The target is a protein from Saccharothrix described as a type VII secretion target, and the binder is a helical minibinder of 92 residues.

Target sequence: MSINVNPGALRQAADDVDDAVASARENVVNSLEPSSTAASANPGWLSSGALAECRQAWSDHLVGVIERTAEAAEKLRESAKDYEDVERRVAEALDDLHWEAE

Starting binder: SSEIELVEAEIEAVIELVESMFKAGLLSPEEAEMFKERLLEIQAEAEAKIRKVEEDDDDDDDDEELEEVFLEFQEKVVEVLKELLKFIEELN

Structure prediction before any mutation:
Amino acid sequence: MSINVNPGALRQAADDVDDAVASARENVVNSLEPSSTAASANPGWLSSGALAECRQAWSDHLVGVIERTAEAAEKLRESAKDYEDVERRVAEALDDLHWEAE
Amino acid sequence: SSEIELVEAEIEAVIELVESMFKAGLLSPEEAEMFKERLLEIQAEAEAKIRKVEEDDDDDDDDEELEEVFLEFQEKVVEVLKELLKFIEELN
């Protein structure tokens, strides 16, 4: 079995990653809204303060993962463009060198 | 408005955090279940104590007894949150 990686496959992978990023962003937003309301129900409670700290740490981690994942999709698209540019240059070089003898 | 509703609001918020960590794969199913069971036990204990205070005293001056119940409840919830924070910090 042979596997051929091409610019189209890289762009498809980047699109799939973008879909996952969009879903993850929505989940982070949704998880913050109800918890913010519940945390303010008991102001001054030690447990509410600890909850806010833990949720902030979790949110920061999730945002970081989302940002790095979005960067990976961008890198996949840059690679696709690079492969297309190399393919074009090779094709042009071969056109310049080949077949004029006939 | 009841004291039980305050306890329930706090526990629900922590359970939502546990669920988020489980859905993201930070917690195994066993770890998520363990944390949720601990939180529900803490809730049930606090609610039982609140009900006992309200049954033994039918006047307005329950504040000192309830303050002790709420402090104990908060301390137990903080212990759970400290454990959850350690899971998060180990990702770094």
């Amino acid at each position: 079995m042979s596997i051929n990686v091409n610019p189209g496959a890289l762009r498809q992978a980047a699109d799939d990653v973008d879909d996952a990023v969009a879903s993850a962003r929505e989940n982070v937003v949704n998880s913050l809204e109800p918890s913010s309301t519940a945390a303010s129900a008991n102001p001054g409670w030690l447990s509410s303060g600890a909850l806010a700290e833990c949720r902030q740490a979790w949110s920061d981690h999730l945002v970081g993962v989302i940002e790095r994942t979005a960067e990976a999709a961008e890198k996949l698209r840059e690679s696709a463009k690079d492969y297309e540019d190399v393919e074009r240059r090779v094709a042009e070089a071969l056109d310049d060198l080949h077949w004029e003898a006939e | 408005s009841s004291e039980i509703e305050l306890v329930e609001a706090e526990i629900e918020a922590v359970i939502e955090l546990v669920e988020s960590m489980f859905k993201a794969g930070l917690l195994s199913p066993e770890e998520a279940e363990m944390f949720k069971e601990r939180l529900l036990e803490i809730q049930a204990e606090a609610e039982a104590k609140i009900r006992k205070v309200e049954e033994d005293d039918d006047d307005d001056d329950d504040d000192e007894e309830l303050e002790e119940v709420f402090l104990e409840f908060q301390e137990k919830v903080v212990e759970v949150l400290k454990e959850l924070l350690k899971f998060i910090e180990e990702l770094n």

The site consists of two helical stretches of the target, one carrying P34 and S35 and the other running from L46 to L62, with N42 and W45 in the loop between them. The binder meets it mainly through helices 1 and 3. Every structure and binding outcome here is computed, not measured. Each round makes its swaps on the working design, the best so far, and is compared with it.

Would E16->S be considered an affinity-maturing change? No, predicted affinity stays about flat. The glutamate in binder helix 1 rests on target P34 and hydrogen-bonds to S35, whereas serine makes no lasting contact. Those interactions apparently contribute little, and the starting binder remains the working design.

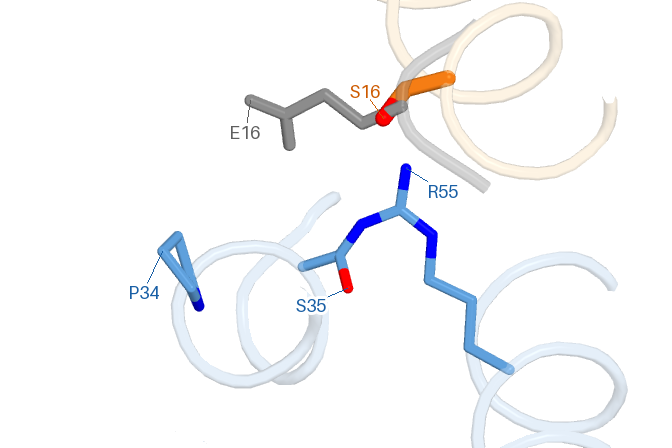
E16->S near target P34, S35 and R55, with the old side chain gray, the new one orange and target residues blue. The close-ups each come from a single predicted structure, whose polar contacts are dashed; some don't hold up in repeat predictions, and the text doesn't count them.

How would you characterise the effect of L17->R with L26->M on binding? Strongly unfavourable: predicted binding suffers badly. Binder L17, in helix 1, lies against target C54, R55 and W58, and L26, in a loop, also touches W58. The variant cannot be placed reliably. Putting a positive charge in a hydrophobic contact beside target R55 is a plausible cause, though the swaps are not separated.

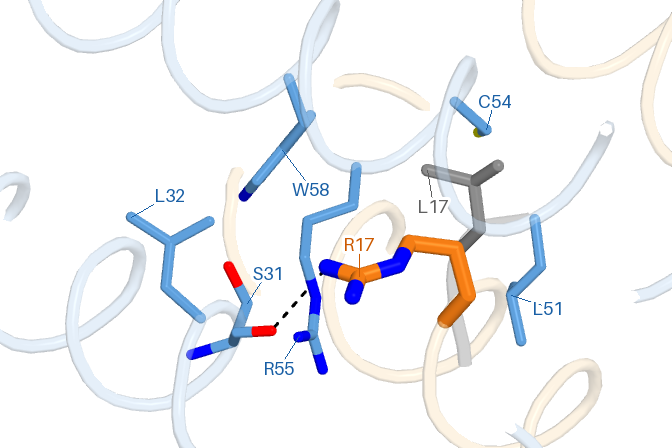
L17->R among target S31, L32, L51, C54, R55 and W58.

Does the Q74->R variant bind more tightly than the working design? No, it is predicted to bind far more weakly. Binder Q74, in helix 3, fits against target W45 and S47 and hydrogen-bonds to the backbone of L46. With arginine, no trustworthy complex emerges, suggesting that a longer, charged side chain cannot reproduce this close fit.

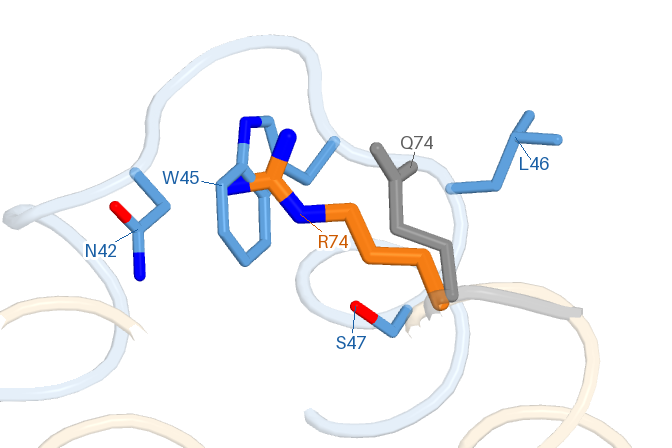
Q74->R, laid onto the earlier design's pose, beside target N42, W45, L46 and S47.

Would L6->G with A24->F count as affinity-maturing? Yes, the pair raises predicted affinity and enters the working design. Both sit in binder helix 1. Glycine gives up leucine's packing on target N42 and W45 but retains the backbone hydrogen bond to N42. Alanine at 24 reaches only target W58, while phenylalanine also meets N27, V28, S31 and L62. A ring filling space between the target's helices is an appealing explanation, but neither swap is tested alone.

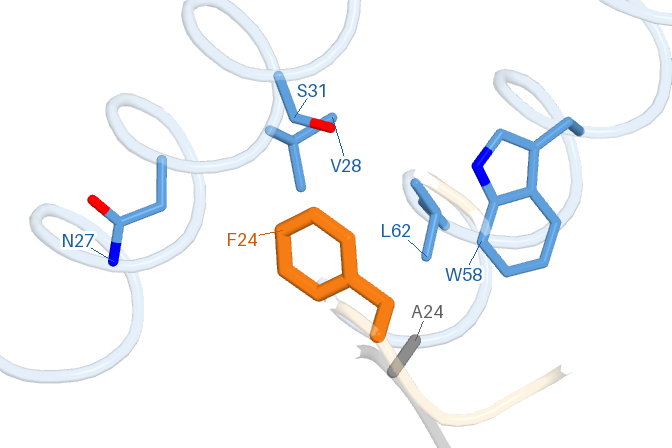
A24->F among target N27, V28, S31, W58 and L62.

What is the effect of E16->S with V78->I? Favourable: modelled binding improves, and both swaps are kept. Serine now nestles against target P34 and S35, replacing glutamate's hydrogen bonds to S35. Isoleucine, in binder helix 3, touches target L46 and S47 just as valine does, and nearby binder Q74 gains a hydrogen bond to the S47 backbone. Since E16->S alone is neutral on the starting binder, the larger isoleucine may be what helps, though the swaps could act together.

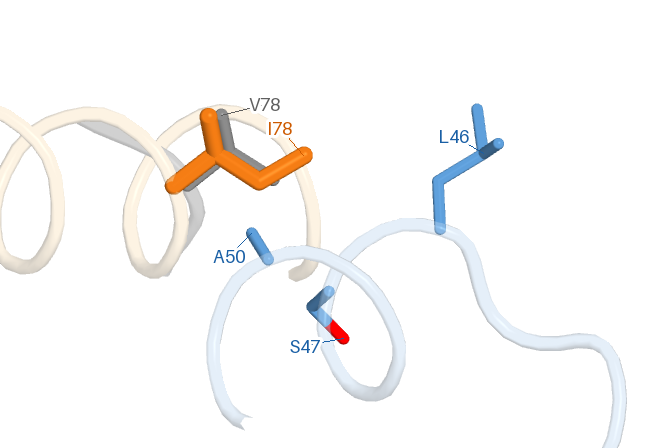
V78->I beside target L46, S47 and A50.

Does the L85->E variant hold the target more tightly? No, predicted binding is essentially unchanged, and leucine stays. In binder helix 3, it only grazes target C54 and A57. Glutamate packs against C54 and hydrogen-bonds to its backbone, but also approaches the like charge of target E53. The gain and the repulsion may cancel.

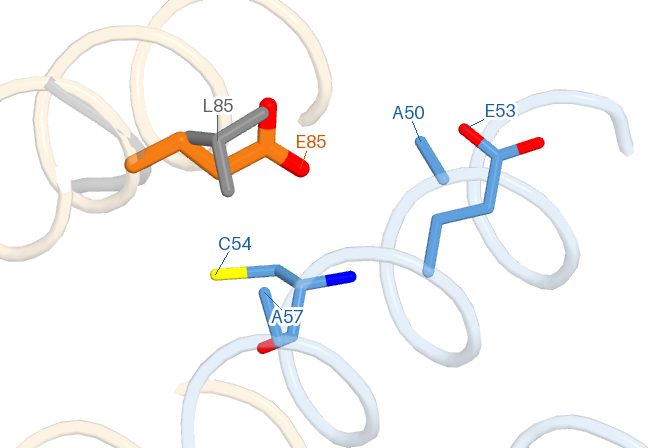
L85->E near target A50, E53, C54 and A57.

Would S16->N with Q74->L mature affinity? No, predicted affinity erodes sharply. Binder S16 lies on target P34 and S35, and Q74 bonds to the backbone of target L46 and S47. The variant has no dependable binding arrangement. Leucine's side chain cannot form hydrogen bonds, so, like the arginine result, this points to a need for glutamine's amide, although the asparagine may share the blame.

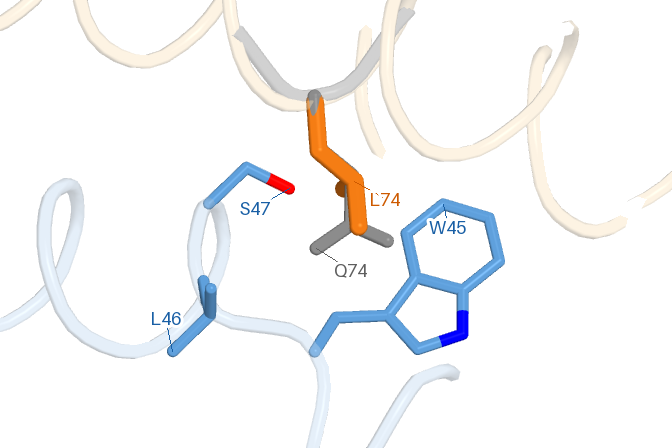
Q74->L, laid onto the earlier design's pose, beside target W45, L46 and S47.

How does E10->F affect binding? Its effect is neutral: computed binding is about the same, and glutamate is retained. Binder E10, in helix 1, hydrogen-bonds to target N42, S47 and S48 while lying against W45. Phenylalanine forfeits those bonds but covers target A38, W45, S47, S48 and L51. Broad aromatic packing seems able to stand in for the polar network.

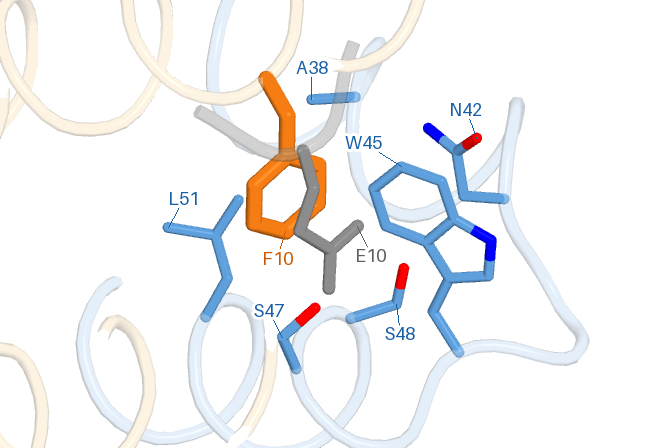
E10->F among target A38, N42, W45, S47, S48 and L51.

Does the I88->V variant bind more tightly than the working design? Yes, it is predicted to bind more tightly, and it becomes the working design. Both side chains, in binder helix 3, touch target A57 and W58, so the contacts do not explain the gain. Valine, one carbon smaller, may simply fit more comfortably.

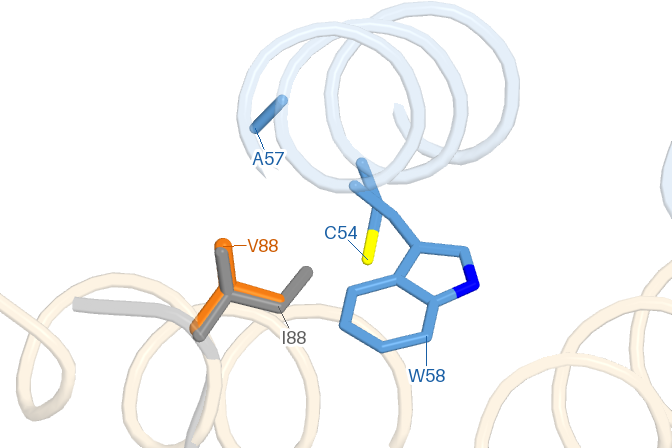
I88->V beside target C54, A57 and W58.

Would G6->L with V88->I be an affinity-maturing change? No, it erodes predicted affinity, and the pair is dropped. Leucine regains its packing on target N42 and W45, and isoleucine meets the same A57 and W58 as valine. Meanwhile, binder E12 loses target A38, and binder A13 loses A39 and its backbone hydrogen bond to S35. Undoing the valine swap could account for the decline, so the role of position 6 remains open.

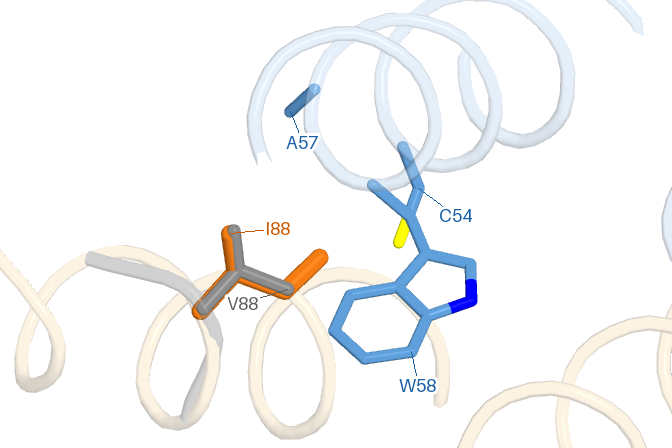
V88->I beside target C54, A57 and W58.

How would you characterise E10->Q with L91->V? Unfavourable: binding suffers in the prediction. Glutamine keeps hydrogen bonds to target S47 and S48 but loses those to N42 and the S48 backbone, and binder G6 also lets go of N42. In helix 3, valine touches target H61 as leucine does, and binder N92 gains a hydrogen bond to it. A thinner network at the target loop may be the cost, but the valine cannot be cleared.

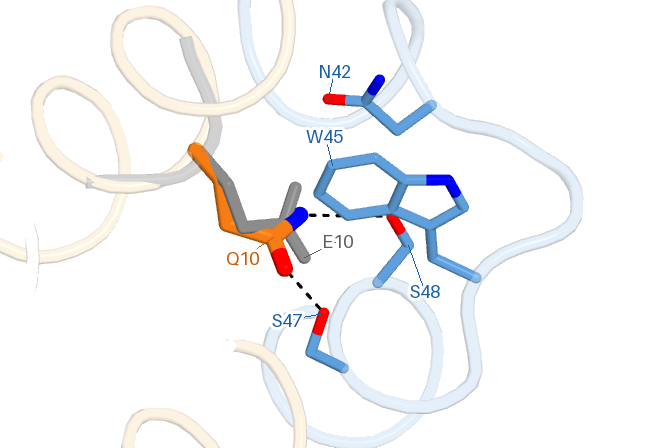
E10->Q beside target N42, W45, S47 and S48.

Does the variant with A9->D and L26->Y bind more tightly? No, its predicted binding is much weaker. Binder A9, in helix 1, only brushes target A38, A41 and N42, while aspartate presses on A41. Tyrosine keeps the binder loop's contact with target W58 and adds a hydrogen bond to H61. Yet binder E12 and A13 lose contacts along target S35 to A39, so either larger residue may be unseating helix 1.

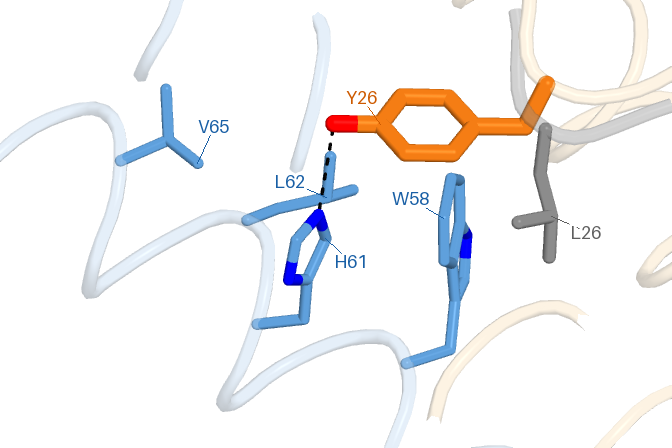
L26->Y near target W58, H61, L62 and V65.

Would E10->D with L17->M mature affinity? No, modelled affinity falls. The shorter aspartate still bonds to target N42 and S47 but no longer reaches S48. Methionine keeps target C54 and R55 while losing leucine's contacts with L51 and W58. Both swaps are chemically conservative, yet each gives up part of the fit, and either could be responsible.

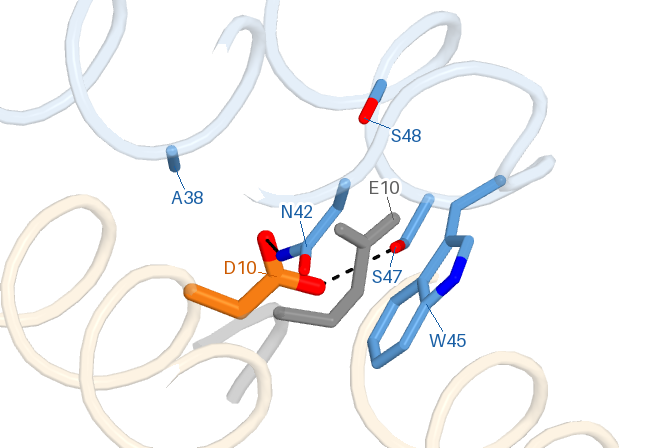
E10->D near target A38, N42, W45, S47 and S48.

What do S16->Q and L17->Q together do to binding? They are strongly unfavourable: predicted binding drops a long way. Glutamine at 16 touches target P34 and S35, as serine does. At 17 it retains target L51, C54 and R55 but loses W58. A polar amide probably suits this largely hydrophobic patch poorly, although extra bulk at 16 may also matter.

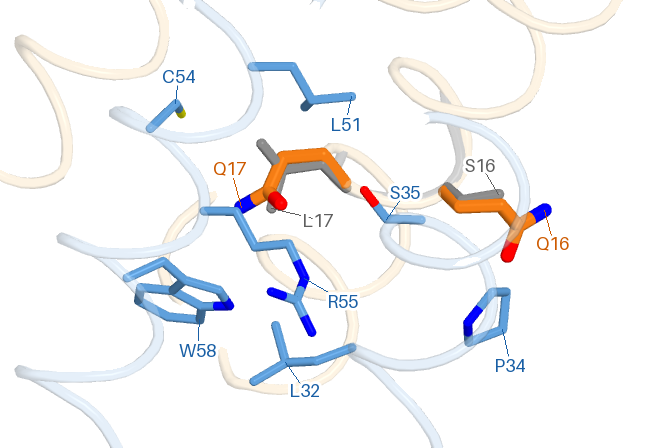
S16->Q and L17->Q among target L32, P34, S35, L51, C54, R55 and W58.

Is the variant with L26->F and V88->R a tighter binder? No, it is expected to be far weaker. Phenylalanine extends the binder loop's contact from target W58 to H61. Arginine abandons valine's seat against W58 and only skims target A57 and H61. A long, charged residue seems ill suited to a spot where even isoleucine trails valine, but the ring at 26 could contribute too.

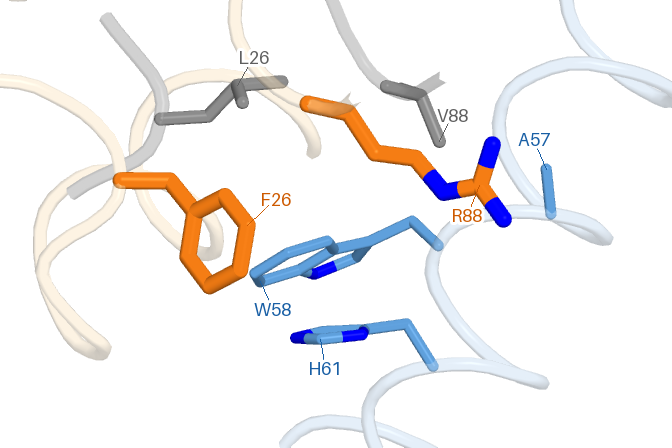
L26->F and V88->R beside target A57, W58 and H61.

Would E10->I be considered affinity-maturing? No, it erodes predicted affinity severely. Isoleucine touches only target S47 and L51, losing all of glutamate's hydrogen bonds along with the packing on W45 and S48. Phenylalanine, which is tolerated, preserves that packing. The position therefore seems to need either the polar network or broad coverage, and a branched aliphatic side chain offers neither.

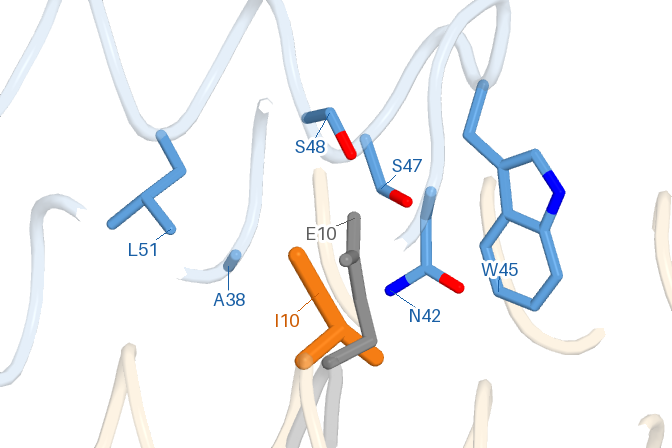
E10->I among target A38, N42, W45, S47, S48 and L51.

How would you characterise F24->E with F70->K? Very unfavourable: computed binding suffers heavily. Glutamate gains a hydrogen bond to target N27 and still touches W58 and L62, but loses V28 and S31. Lysine, in binder helix 3, remains against target W45 in place of phenylalanine. Each swap puts a charge where a ring meets a tryptophan, which probably costs hydrophobic packing, though their shares are unknown.

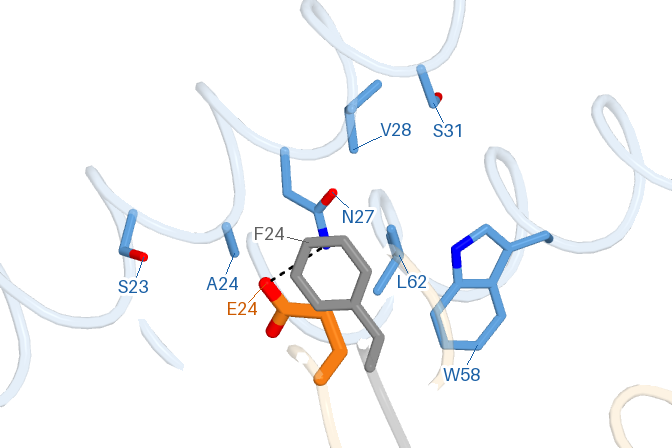
F24->E near target S23, A24, N27, V28, S31, W58 and L62.

Does the variant with E12->L and S16->D bind more tightly? No, predicted binding is far weaker. Binder E12, in helix 1, rests on target A38, whereas leucine finds no lasting partner. Aspartate keeps serine's contacts with target P34 and S35, but binder A13 loses A39 and its hydrogen bond to S35. This stretch appears to sit less snugly, though the contacts hardly explain so large a drop.

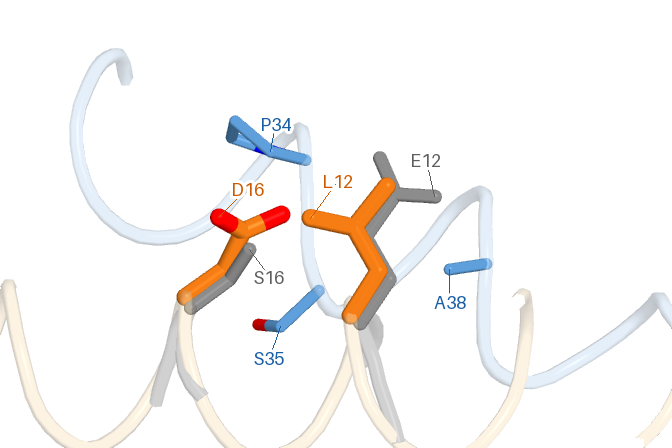
E12->L and S16->D beside target P34, S35 and A38.

Would E12->R with F24->I mature affinity? No, predicted affinity falls steeply. Arginine gives up glutamate's contact with target A38 and merely brushes P34. Isoleucine retains target W58 and L62 but misses N27, V28 and S31. As with alanine and glutamate at 24, the smaller side chain covers less of the site, which may matter alongside the charge reversal at 12.

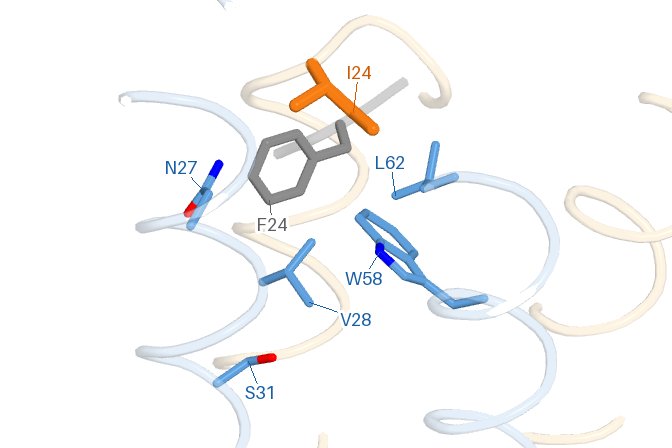
F24->I among target N27, V28, S31, W58 and L62.

The best design overall is the one reached with I88->V, which also carries L6->G, E16->S, A24->F and V78->I. It is predicted to bind far better than the starting binder, with a confidently modelled interface.

Final binder: SSEIEGVEAEIEAVISLVESMFKFGLLSPEEAEMFKERLLEIQAEAEAKIRKVEEDDDDDDDDEELEEVFLEFQEKVIEVLKELLKFVEELN

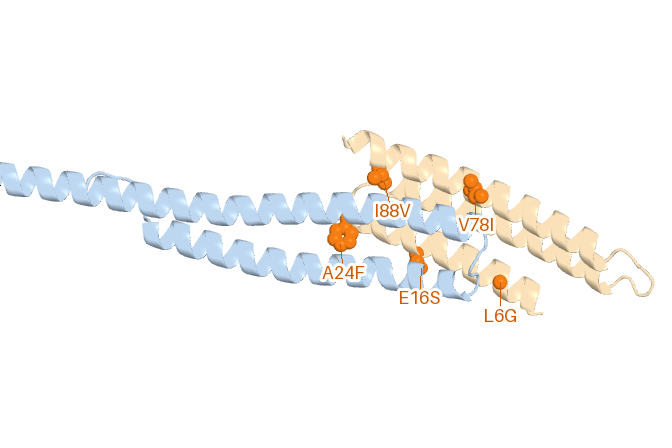
The whole final complex, with the target pale blue, the binder pale orange and side chains that differ from the start as orange spheres.

The predictions favor a hydrophobic cluster around target W58, built from binder L17, M21, F24, L26 and V88. The phenylalanine at 24 also reaches the target's other helical stretch, and valine is preferred to isoleucine at 88. Around the target loop and the start of the following helix, they favor glutamine at binder 74 to bond with the backbone, and glutamate at 10 to bond with N42, S47 and S48, with phenylalanine an equal alternative at 10. Binder F70 and F73 cover target W45, while I78 and L81 add nonpolar packing nearby. Small residues at binder 13 and 16 lie close along target P34 to A39, and position 85 accepts leucine or glutamate.

The clearest things to avoid are arginine at binder 74 and isoleucine at 10. On the weaker evidence of paired swaps, the predictions also disfavor polar or charged residues at 17, 24, 70 and 88, aromatic rings at 26, replacing E12 and enlarging S16. Added contacts alone are a poor guide, since several variants gain a hydrogen bond and are still predicted to bind no better.